# Side-chain replacements in a nanobody against a Fusarium protein

The target is a protein, or possibly one domain of it, from the Fusarium sambucinum species complex, listed as "Chromosome 2, complete genome".

Target sequence: MPYLGMRVRLQQARDAFLSAQKDWNDAKDRLTSLQASLNEKQTLADDISSGRQLKSTPYKAKMLEVEIQGLNRSIAAAERGIIQHRGRMDAAEAIFNQLEGLKILDTMPGM

Starting nanobody, numbered sequentially like the target: EVQLVESGGGVVQPGGSLRLSCVASRISVSLSLMAWYRQTPGNQRDWLATIFRLGETDYADSVKGRFTVSRDNAKNTVYLQMNSLRPEDTALYYCRDLLSPYWGQGTLVTVSS

Folding the sequences together gives this model.
């Protein structure tokens, strides 16, 4: 039946959107945590370079530099994840709108 | 909720330039992942450029070298500088915060032959 096949395709697009939205939210939460960690480490690095941290050693300063580089890589990965999941949401929304021929997704929260 | 207001669109001749603006509210553009898209009738919105939180930028091949994304944190505004415009750049242009589910209303750019 055309109606049944259309209903299944609409549900698949909705499910894909909701799955992508969850992954998008999880990636945003991860980015927030990584930013907090980076801010803490960057503040310490600034204190060392300005002389405000008297107990720093060259080894400890080098290890902090490595940690900051790792955090920057993790932030970039989280941002790429956000881009990927937002793209999945956009694709699912486009399919849903095409199938419905309506503005249903434009009126939904988060659409 | 986040609100994004695009402006700066208009009619320009091929080879011309325009600078689009996107004023954000209820978010800080410096702490977000901001992007520009465009849409022609009957097509999906195409990604053009992203400015990452740490300032890195990335561009679609079709606009690389001609378009530049930037931001002014004091004005909470993202810009798209478009140079060497072509008739195929005619579209409705959207600013977007990729951490938010919302689109702006868009600003129309027409490149007349």
């Amino acid at each position: 039946m055309p109606y049944l096949g259309m209903r299944v395709r609409l549900q698949q697009a909705r499910d894909a959107f909701l799955s992508a939205q969850k992954d998008w939210n999880d990636a945003k939460d991860r980015l927030t945590s990584l930013q907090a960690s980076l801010n803490e480490k960057q503040t310490l690095a600034d204190d060392i370079s300005s002389g405000r941290q008297l107990k720093s050693t060259p080894y400890k300063a080098k290890m902090l530099e490595v940690e900051i580089q790792g955090l920057n890589r993790s932030i970039a990965a989280a941002e790429r994840g956000i881009i990927q999941h937002r793209g999945r949401m956009d694709a699912a929304e486009a399919i849903f709108n095409q199938l419905e021929g309506l503005k249903i997704l434009d009126t939904m929260p988060g659409m | 909720e986040v609100q994004l207001v695009e402006s700066g669109g208009g009619v320009v001749q091929p080879g011309g330039s325009l600078r689009l603006s996107c004023v954000a509210s209820r978010i800080s553009v410096s702490l977000s992942l901001m992007a520009w898209y465009r849409q022609t009738p009957g097509n999906q919105r195409d990604w053009l450029a992203t400015i990452f939180r740490l300032g890195e930028t990335d561009y679609a091949d079709s606009v690389k070298g001609r378009f530049t994304v930037s931001r002014d944190n004091a004005k909470n505004t993202v810009y798209l500088q478009m140079n060497s415009l072509r008739p195929e750049d005619t579209a409705l242009y959207y600013c977007r915060d990729l951490l938010s589910p919302y689109w702006g209303q868009g600003t129309l750019v027409t490149v007349s032959s």

All structures and binding outcomes here are computed predictions, with nothing measured.

1. The starting nanobody is the first template, the design a candidate is built on and compared with. Its replacements are Leu54→Phe in CDR2, which touches the target's Asn72, and Leu99→Arg in CDR3, which packs against the target's Lys28, Leu31 and Ile82. Predicted affinity is far lower, and no reliable complex emerges. Arginine plausibly suits a greasy patch beside a lysine poorly, though Phe54 may share the blame.

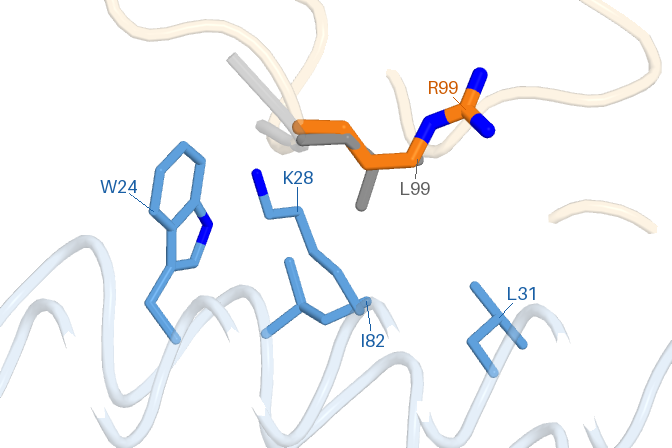
Leu99→Arg, with the old side chain gray, the new one orange, and the target's Trp24, Lys28, Leu31 and Ile82 blue. Dashes in these pictures mark polar contacts in a single prediction; the text follows the consensus of the predictions, so the two can differ.

2. This candidate combines Phe52→Glu, Pro101→Asp and Tyr102→Phe. In the template, Phe52 rests on the target's Glu79 and Ile83, Pro101 rests on its Trp24, and Tyr102 has no lasting contact. The candidate ranks lower. Asp101 gains a salt bridge to the target's Arg86, but Ser100 loses its backbone hydrogen bond there, and Glu52 brings a probably unfavorable negative charge up to Glu79.

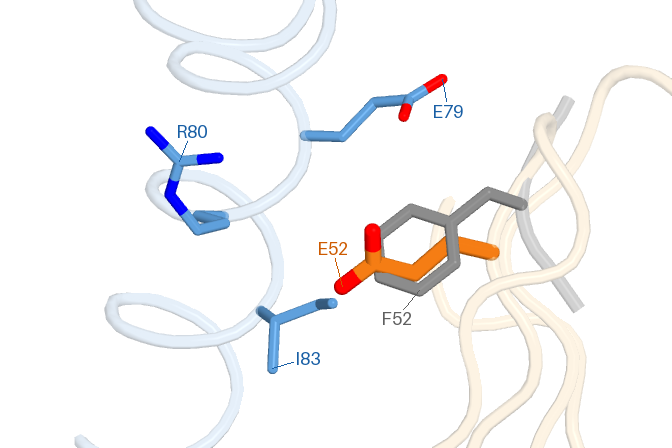
Phe52→Glu beside the target's Glu79, Arg80 and Ile83.

3. Leu54→Ile and Pro101→His alter the residues lying against the target's Asn72 and Trp24, respectively. The pair is predicted to be harmless, with about the same rank, and the template stays. Ile54 has no stable contact and His101 only grazes the target's Arg86, suggesting that neither original contact is essential here.

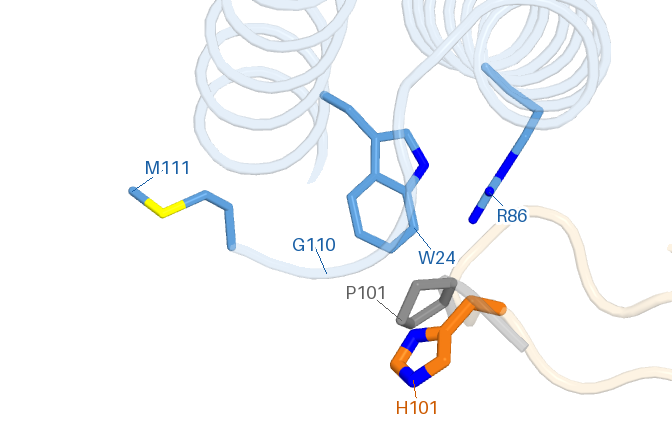
Pro101→His with the target's Trp24, Arg86, Gly110 and Met111.

4. Phe52→Tyr adds a hydroxyl to the ring on the target's Glu79 and Ile83, while Leu54→Thr and Pro101→Ala shrink the residues at its Asn72 and Trp24. The result is inferior by the score. Tyr52 gains a hydrogen bond to the target's Arg80, but Thr54 and Ala101 touch little or nothing. The backbone bonds from Arg53 to the target's Glu79 and Ser100 to its Arg86 also disappear, and these losses may outweigh the gain.

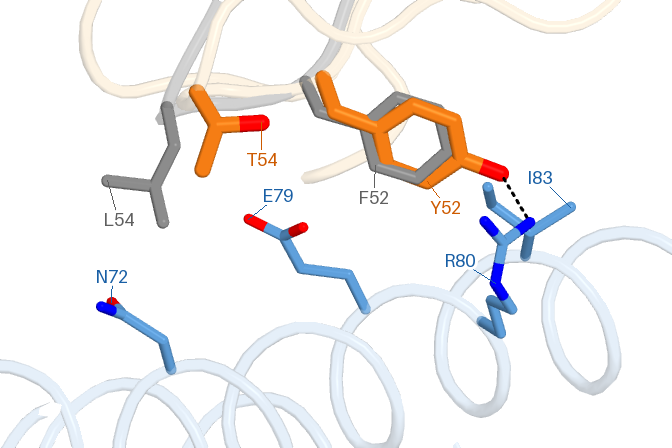
Phe52→Tyr and Leu54→Thr with the target's Asn72, Glu79, Arg80 and Ile83.

5. Phe52→Tyr now comes with Arg53→Asn. Both old residues meet the target's Glu79, one by packing and the other through a backbone hydrogen bond. Predicted affinity is much lower. The complex is too uncertain to read contacts from, so the cause remains open.

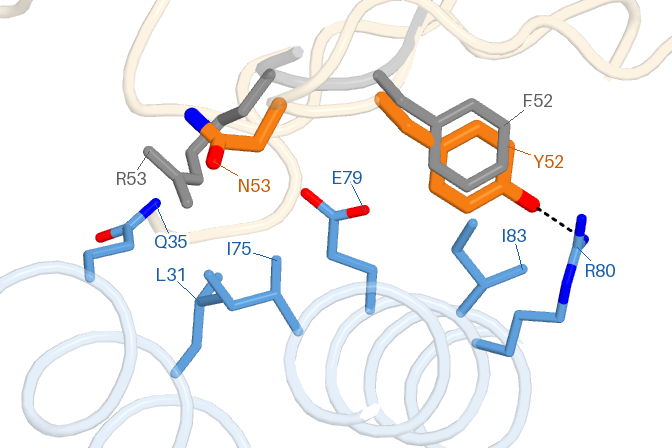
Arg53→Asn and Phe52→Tyr near the target's Gln35, Ile75, Glu79 and Ile83.

6. The same CDR2 pair at the target's Glu79 becomes Phe52→Asp and Arg53→Ile. This is predicted to be very harmful, leaving no dependable binding geometry. Removing a ring and a positive charge while adding an acid is likely a poor match for a glutamate.

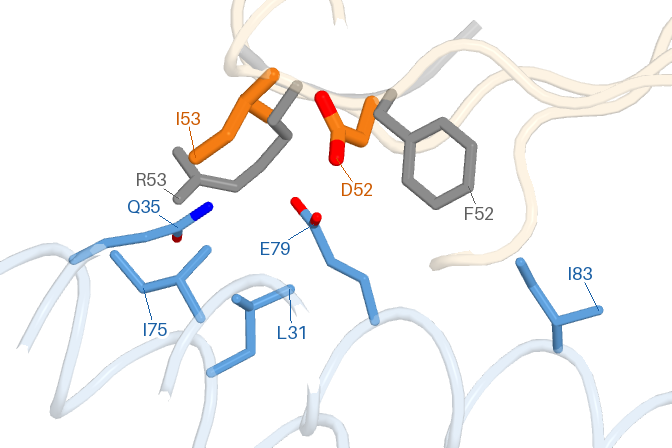
Arg53→Ile and Phe52→Asp near the target's Gln35, Ile75, Glu79 and Ile83.

7. Arg53→Ser shortens the residue whose backbone bonds to the target's Glu79. Arg96→Ala removes a CDR3 side chain that forms a salt bridge with the target's Asp90 but also presses against its like-charged Arg86. The candidate ranks higher and becomes the template. Ser53 keeps the backbone bond and adds a side-chain hydrogen bond to Glu79, while Ala96 makes no regular contact. Leu54 now reaches the target's Ile75, and Asp97 and Leu98 engage Arg86. The smaller residues may let the loops settle closer, though their contributions cannot be separated.

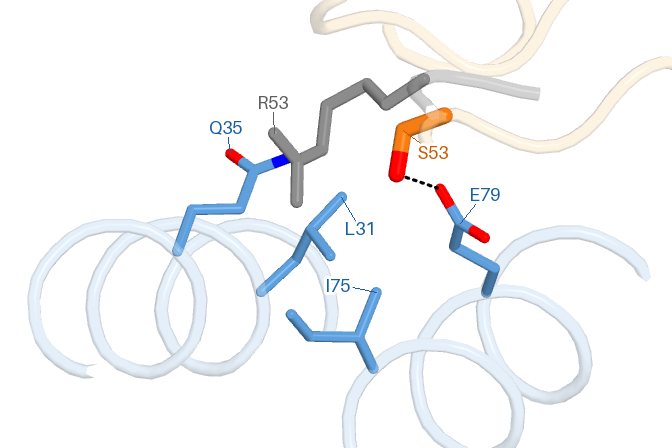
Arg53→Ser with the target's Leu31, Gln35, Ile75 and Glu79.

8. CDR3 receives Leu98→Phe, Ser100→Phe and Pro101→Asp. The old residues all contact the target's Trp24 or Arg86, with Leu98 touching both. Predicted affinity is far lower, and the nanobody cannot be placed with confidence. So many changes in a short loop may disturb its shape, but none can be singled out.

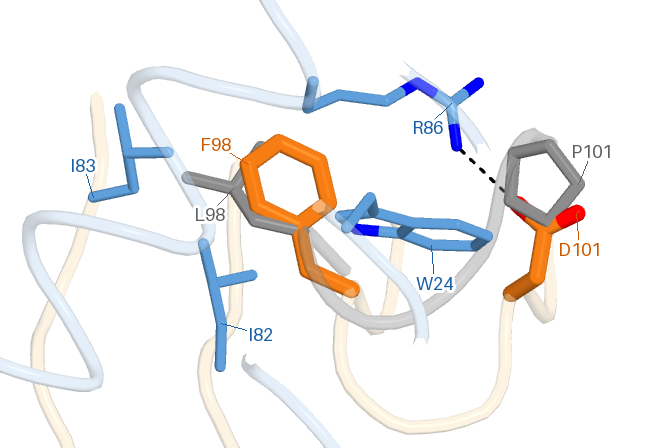
Leu98→Phe and Pro101→Asp with the target's Trp24, Ile82, Ile83 and Arg86.

9. The replacements are Ser32→Asn, at a CDR1 position without a stable contact, Ser53→Asn, at the bonds to the target's Glu79, and Leu99→Thr, on its Lys28, Leu31 and Ile82. The candidate ranks far lower. Asn32 adds no contact, Asn53 keeps only the backbone bond, and Thr99 reaches only Lys28. The binder's Leu33 and Leu54 also slip off the target's Ile83 and Ile75. Lost hydrophobic packing is a likely cost.

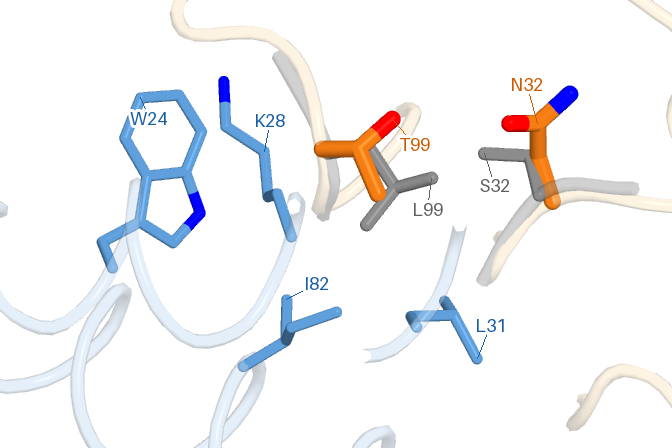
Leu99→Thr and Ser32→Asn with the target's Trp24, Lys28, Leu31 and Ile82.

10. Leu33→Lys in CDR1 and Phe52→His change residues that together cover the target's Glu79, Arg80, Ile82 and Ile83. The pair is predicted to be very harmful, and no credible complex forms. Although lysine could in principle pair with Glu79, the neighboring isoleucines probably favor nonpolar partners.

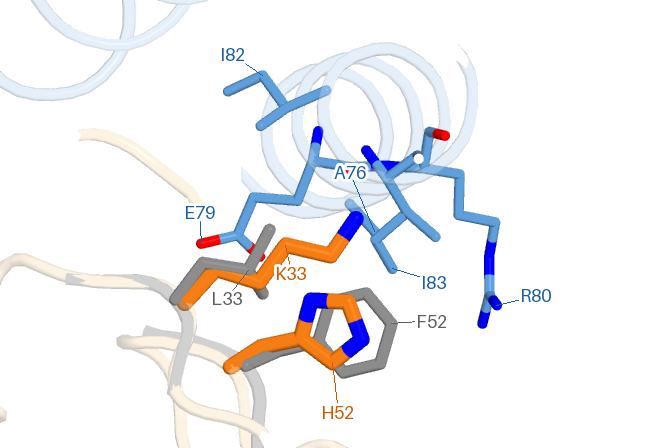
Leu33→Lys and Phe52→His, overlaid on the template's pose, with the target's Glu79, Arg80, Ile82 and Ile83.

11. Leu33→Ile reshapes the side chain on the target's Glu79, Ile82 and Ile83, and Ser53→Arg restores the original residue where serine bonds to Glu79. Predicted affinity is lower. Ile33 keeps the same partners, but Arg53 merely brushes the target. The binder's Leu54 loses its packing, and its Leu31 loses a backbone bond to the target's Gln35. The contacts point to arginine's bulk as the likelier problem.

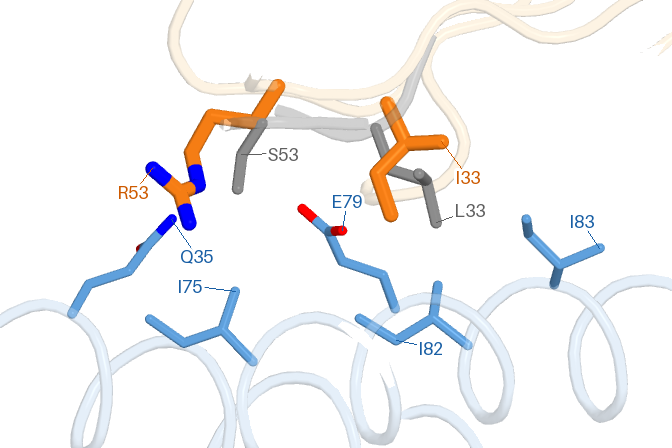
Leu33→Ile and Ser53→Arg with the target's Gln35, Ile75, Glu79, Ile82 and Ile83.

12. This candidate carries Leu33→Val, Leu98→Phe and Pro101→Thr. Leu33 lies on the target's Glu79, Ile82 and Ile83, Leu98 on its Arg86, and Pro101 on its Trp24. The combination is superior by the score and takes over as template. Phe98 retains a backbone bond to Trp24 and spans Ile83 and Arg86, Thr101 packs on Arg86, and the binder's Leu31 packs on the target's Gln35. Val33 gives up Ile82, and the binder's Asp58 loses a salt bridge to the target's Arg80. A ring suits both isoleucine and arginine as neighbors, which may explain part of the gain.

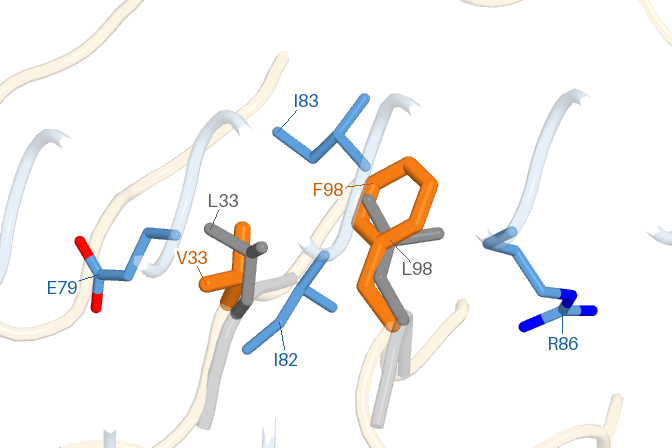
Leu98→Phe and Leu33→Val with the target's Glu79, Ile82, Ile83 and Arg86.

13. Phe52→Tyr and Phe98→Glu change the rings flanking the target's Ile83, which also touch its Glu79 and Arg86, respectively. Predicted affinity is much lower. Tyr52 extends to the target's Arg80, and Glu98 forms a salt bridge with Arg86 while still touching Ile83. Burying an acid against isoleucine may cost more than the bridge returns, although Tyr52 is also a suspect.

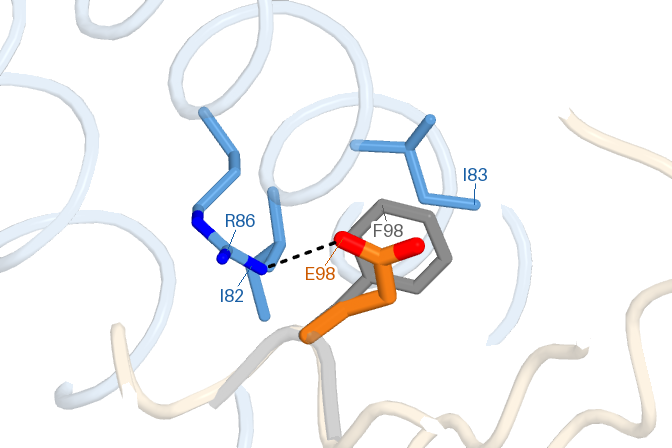
Phe98→Glu with the target's Ile82, Ile83 and Arg86.

14. Val33→Thr puts a hydroxyl where valine meets the target's Glu79 and Ile83, and Leu99→Val shortens the side chain on its Lys28, Leu31 and Ile82. The candidate ranks far lower, with no trustworthy pose. Both replacements remove nonpolar surface, which the target's hydrophobic residues probably need.

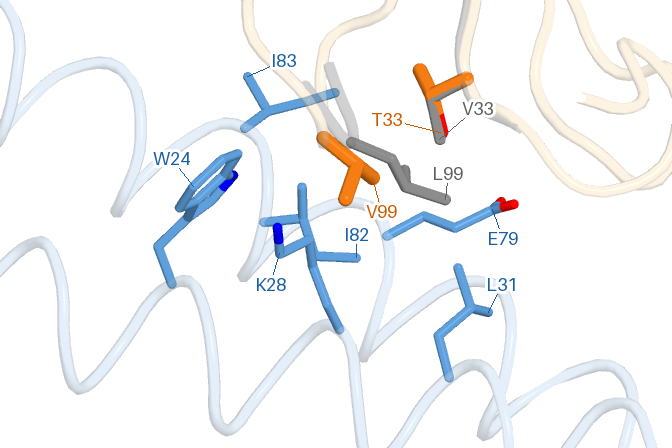
Leu99→Val and Val33→Thr, superimposed on the template's pose, with the target's Lys28, Leu31, Glu79, Ile82 and Ile83.

15. Ser32→Tyr and Ser100→Glu enlarge two serines, the first just grazing the target's Glu79 and the second bonded through its backbone to Arg86. The result is far inferior by the score. The placement is uncertain, and no contacts are available to explain why.

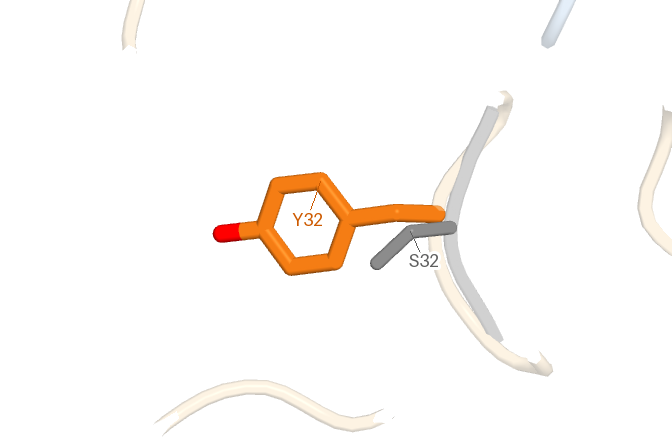
Ser32→Tyr, overlaid on the template's pose, with no target residue near enough to draw.

16. Val33→Ile lengthens the side chain on the target's Glu79 and Ile83, and Ala96→Arg restores arginine where alanine has no lasting contact. Predicted affinity is higher, making this the new template. Ile33 reaches the target's Ile82, and Arg96 regains the salt bridge to its Asp90. Together these seem to outweigh the like charge of the target's Arg86 and the loss of Ser100's bond to it. Arg96's return also suggests that its removal was not what helped candidate 7.

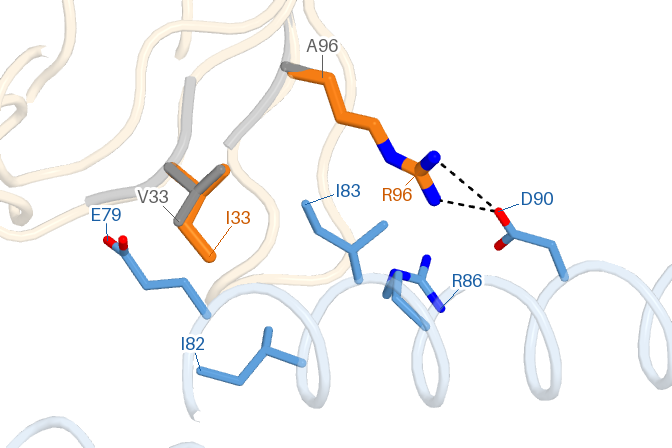
Val33→Ile and Ala96→Arg with the target's Glu79, Ile82, Ile83, Arg86 and Asp90.

17. Ser53→His and Leu54→Ser replace the CDR2 residues that bond to the target's Glu79 and pack on its Asn72 and Ile75. They are predicted to be very harmful. His53 keeps only the backbone bond, and Ser54 has no steady partner. Losing both the side-chain bond and the packing probably loosens the loop's hold.

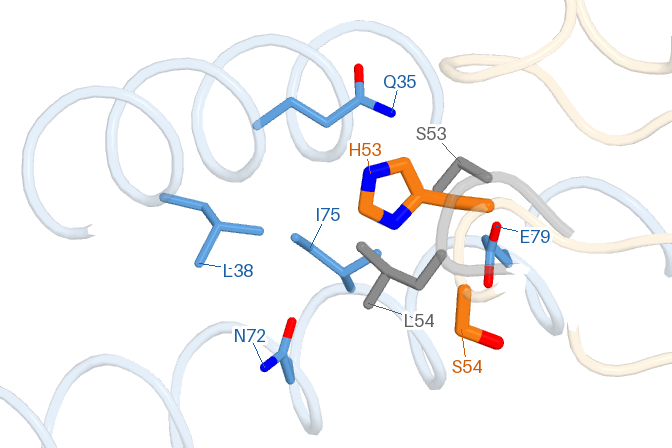
Ser53→His and Leu54→Ser with the target's Gln35, Leu38, Asn72, Ile75 and Glu79.

18. Ile33→Leu alters the branching against the target's Glu79, Ile82 and Ile83, while Ser100→Met enlarges a residue that only skims its Trp24 and Arg86. This candidate ranks lower. Both positions keep their partners, but contacts shift elsewhere. The binder's Leu54 gains the target's Leu38, and its Glu56 forms a salt bridge with Arg80. Meanwhile, the binder's Leu31 leaves Gln35, and Leu99 leaves the target's Leu31. A small change in seating may be responsible.

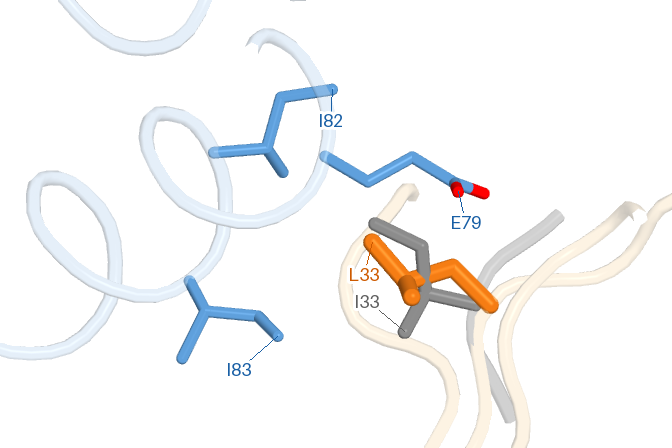
Ile33→Leu with the target's Glu79, Ile82 and Ile83.

19. The binder's Leu31→Phe enlarges the CDR1 residue on the target's Gln35, and Leu54→Val shortens the one on its Asn72 and Ile75. Predicted affinity is far lower. Phe31 keeps its contacts, Val54 retains only Ile75, and Ser53 gains a hydrogen bond to Gln35. These modest changes do not explain so large a drop.

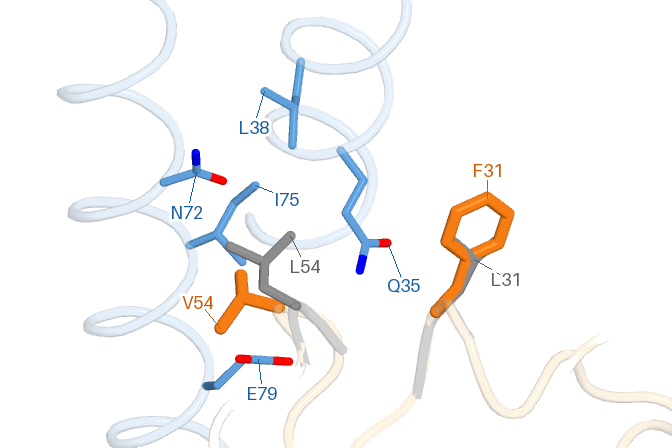
Leu54→Val and Leu31→Phe with the target's Gln35, Leu38, Asn72, Ile75 and Glu79.

The best design is candidate 16, which ranks far higher than the start and has a confidently predicted interface. It carries Leu33→Ile, Arg53→Ser, Leu98→Phe and Pro101→Thr.

Final sequence: EVQLVESGGGVVQPGGSLRLSCVASRISVSLSIMAWYRQTPGNQRDWLATIFSLGETDYADSVKGRFTVSRDNAKNTVYLQMNSLRPEDTALYYCRDFLSTYWGQGTLVTVSS

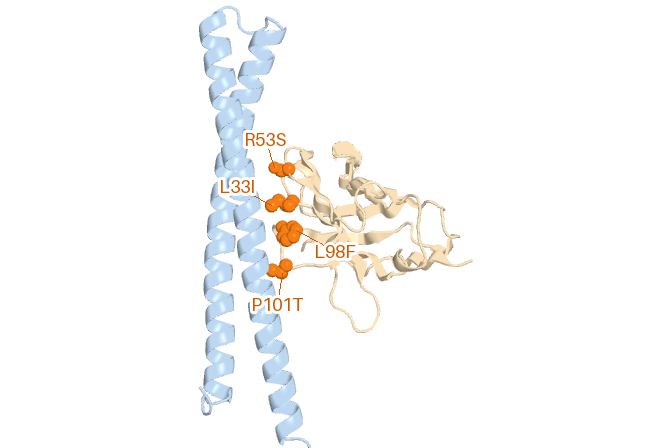
The final complex, with the target pale blue, the binder pale orange and side chains that differ from the start as orange spheres.

Against this helical site, the predictions favor nonpolar cover for the target's Leu31, Ile82 and Ile83, supplied by the binder's Ile33, Phe52, Phe98 and Leu99. Around that core, they favor a small hydrogen-bonding Ser53 at the target's Glu79, and leucines at binder positions 31 and 54 against its Gln35 and Ile75. The binder's Arg96 pairs with the target's Asp90, Thr101 rests on Trp24 and Arg86, and the CDR3 backbone bonds to Trp24 and Lys28.

The predictions disfavor charged or polar residues in that core, shorter side chains at binder position 99, and larger ones at 53 and 100. Every candidate that replaces Phe52 or Leu99 ranks lower, and a new salt bridge to the target's Arg80 or Arg86 does not by itself signal improvement. Because replacements always come in groups, these preferences remain inferences.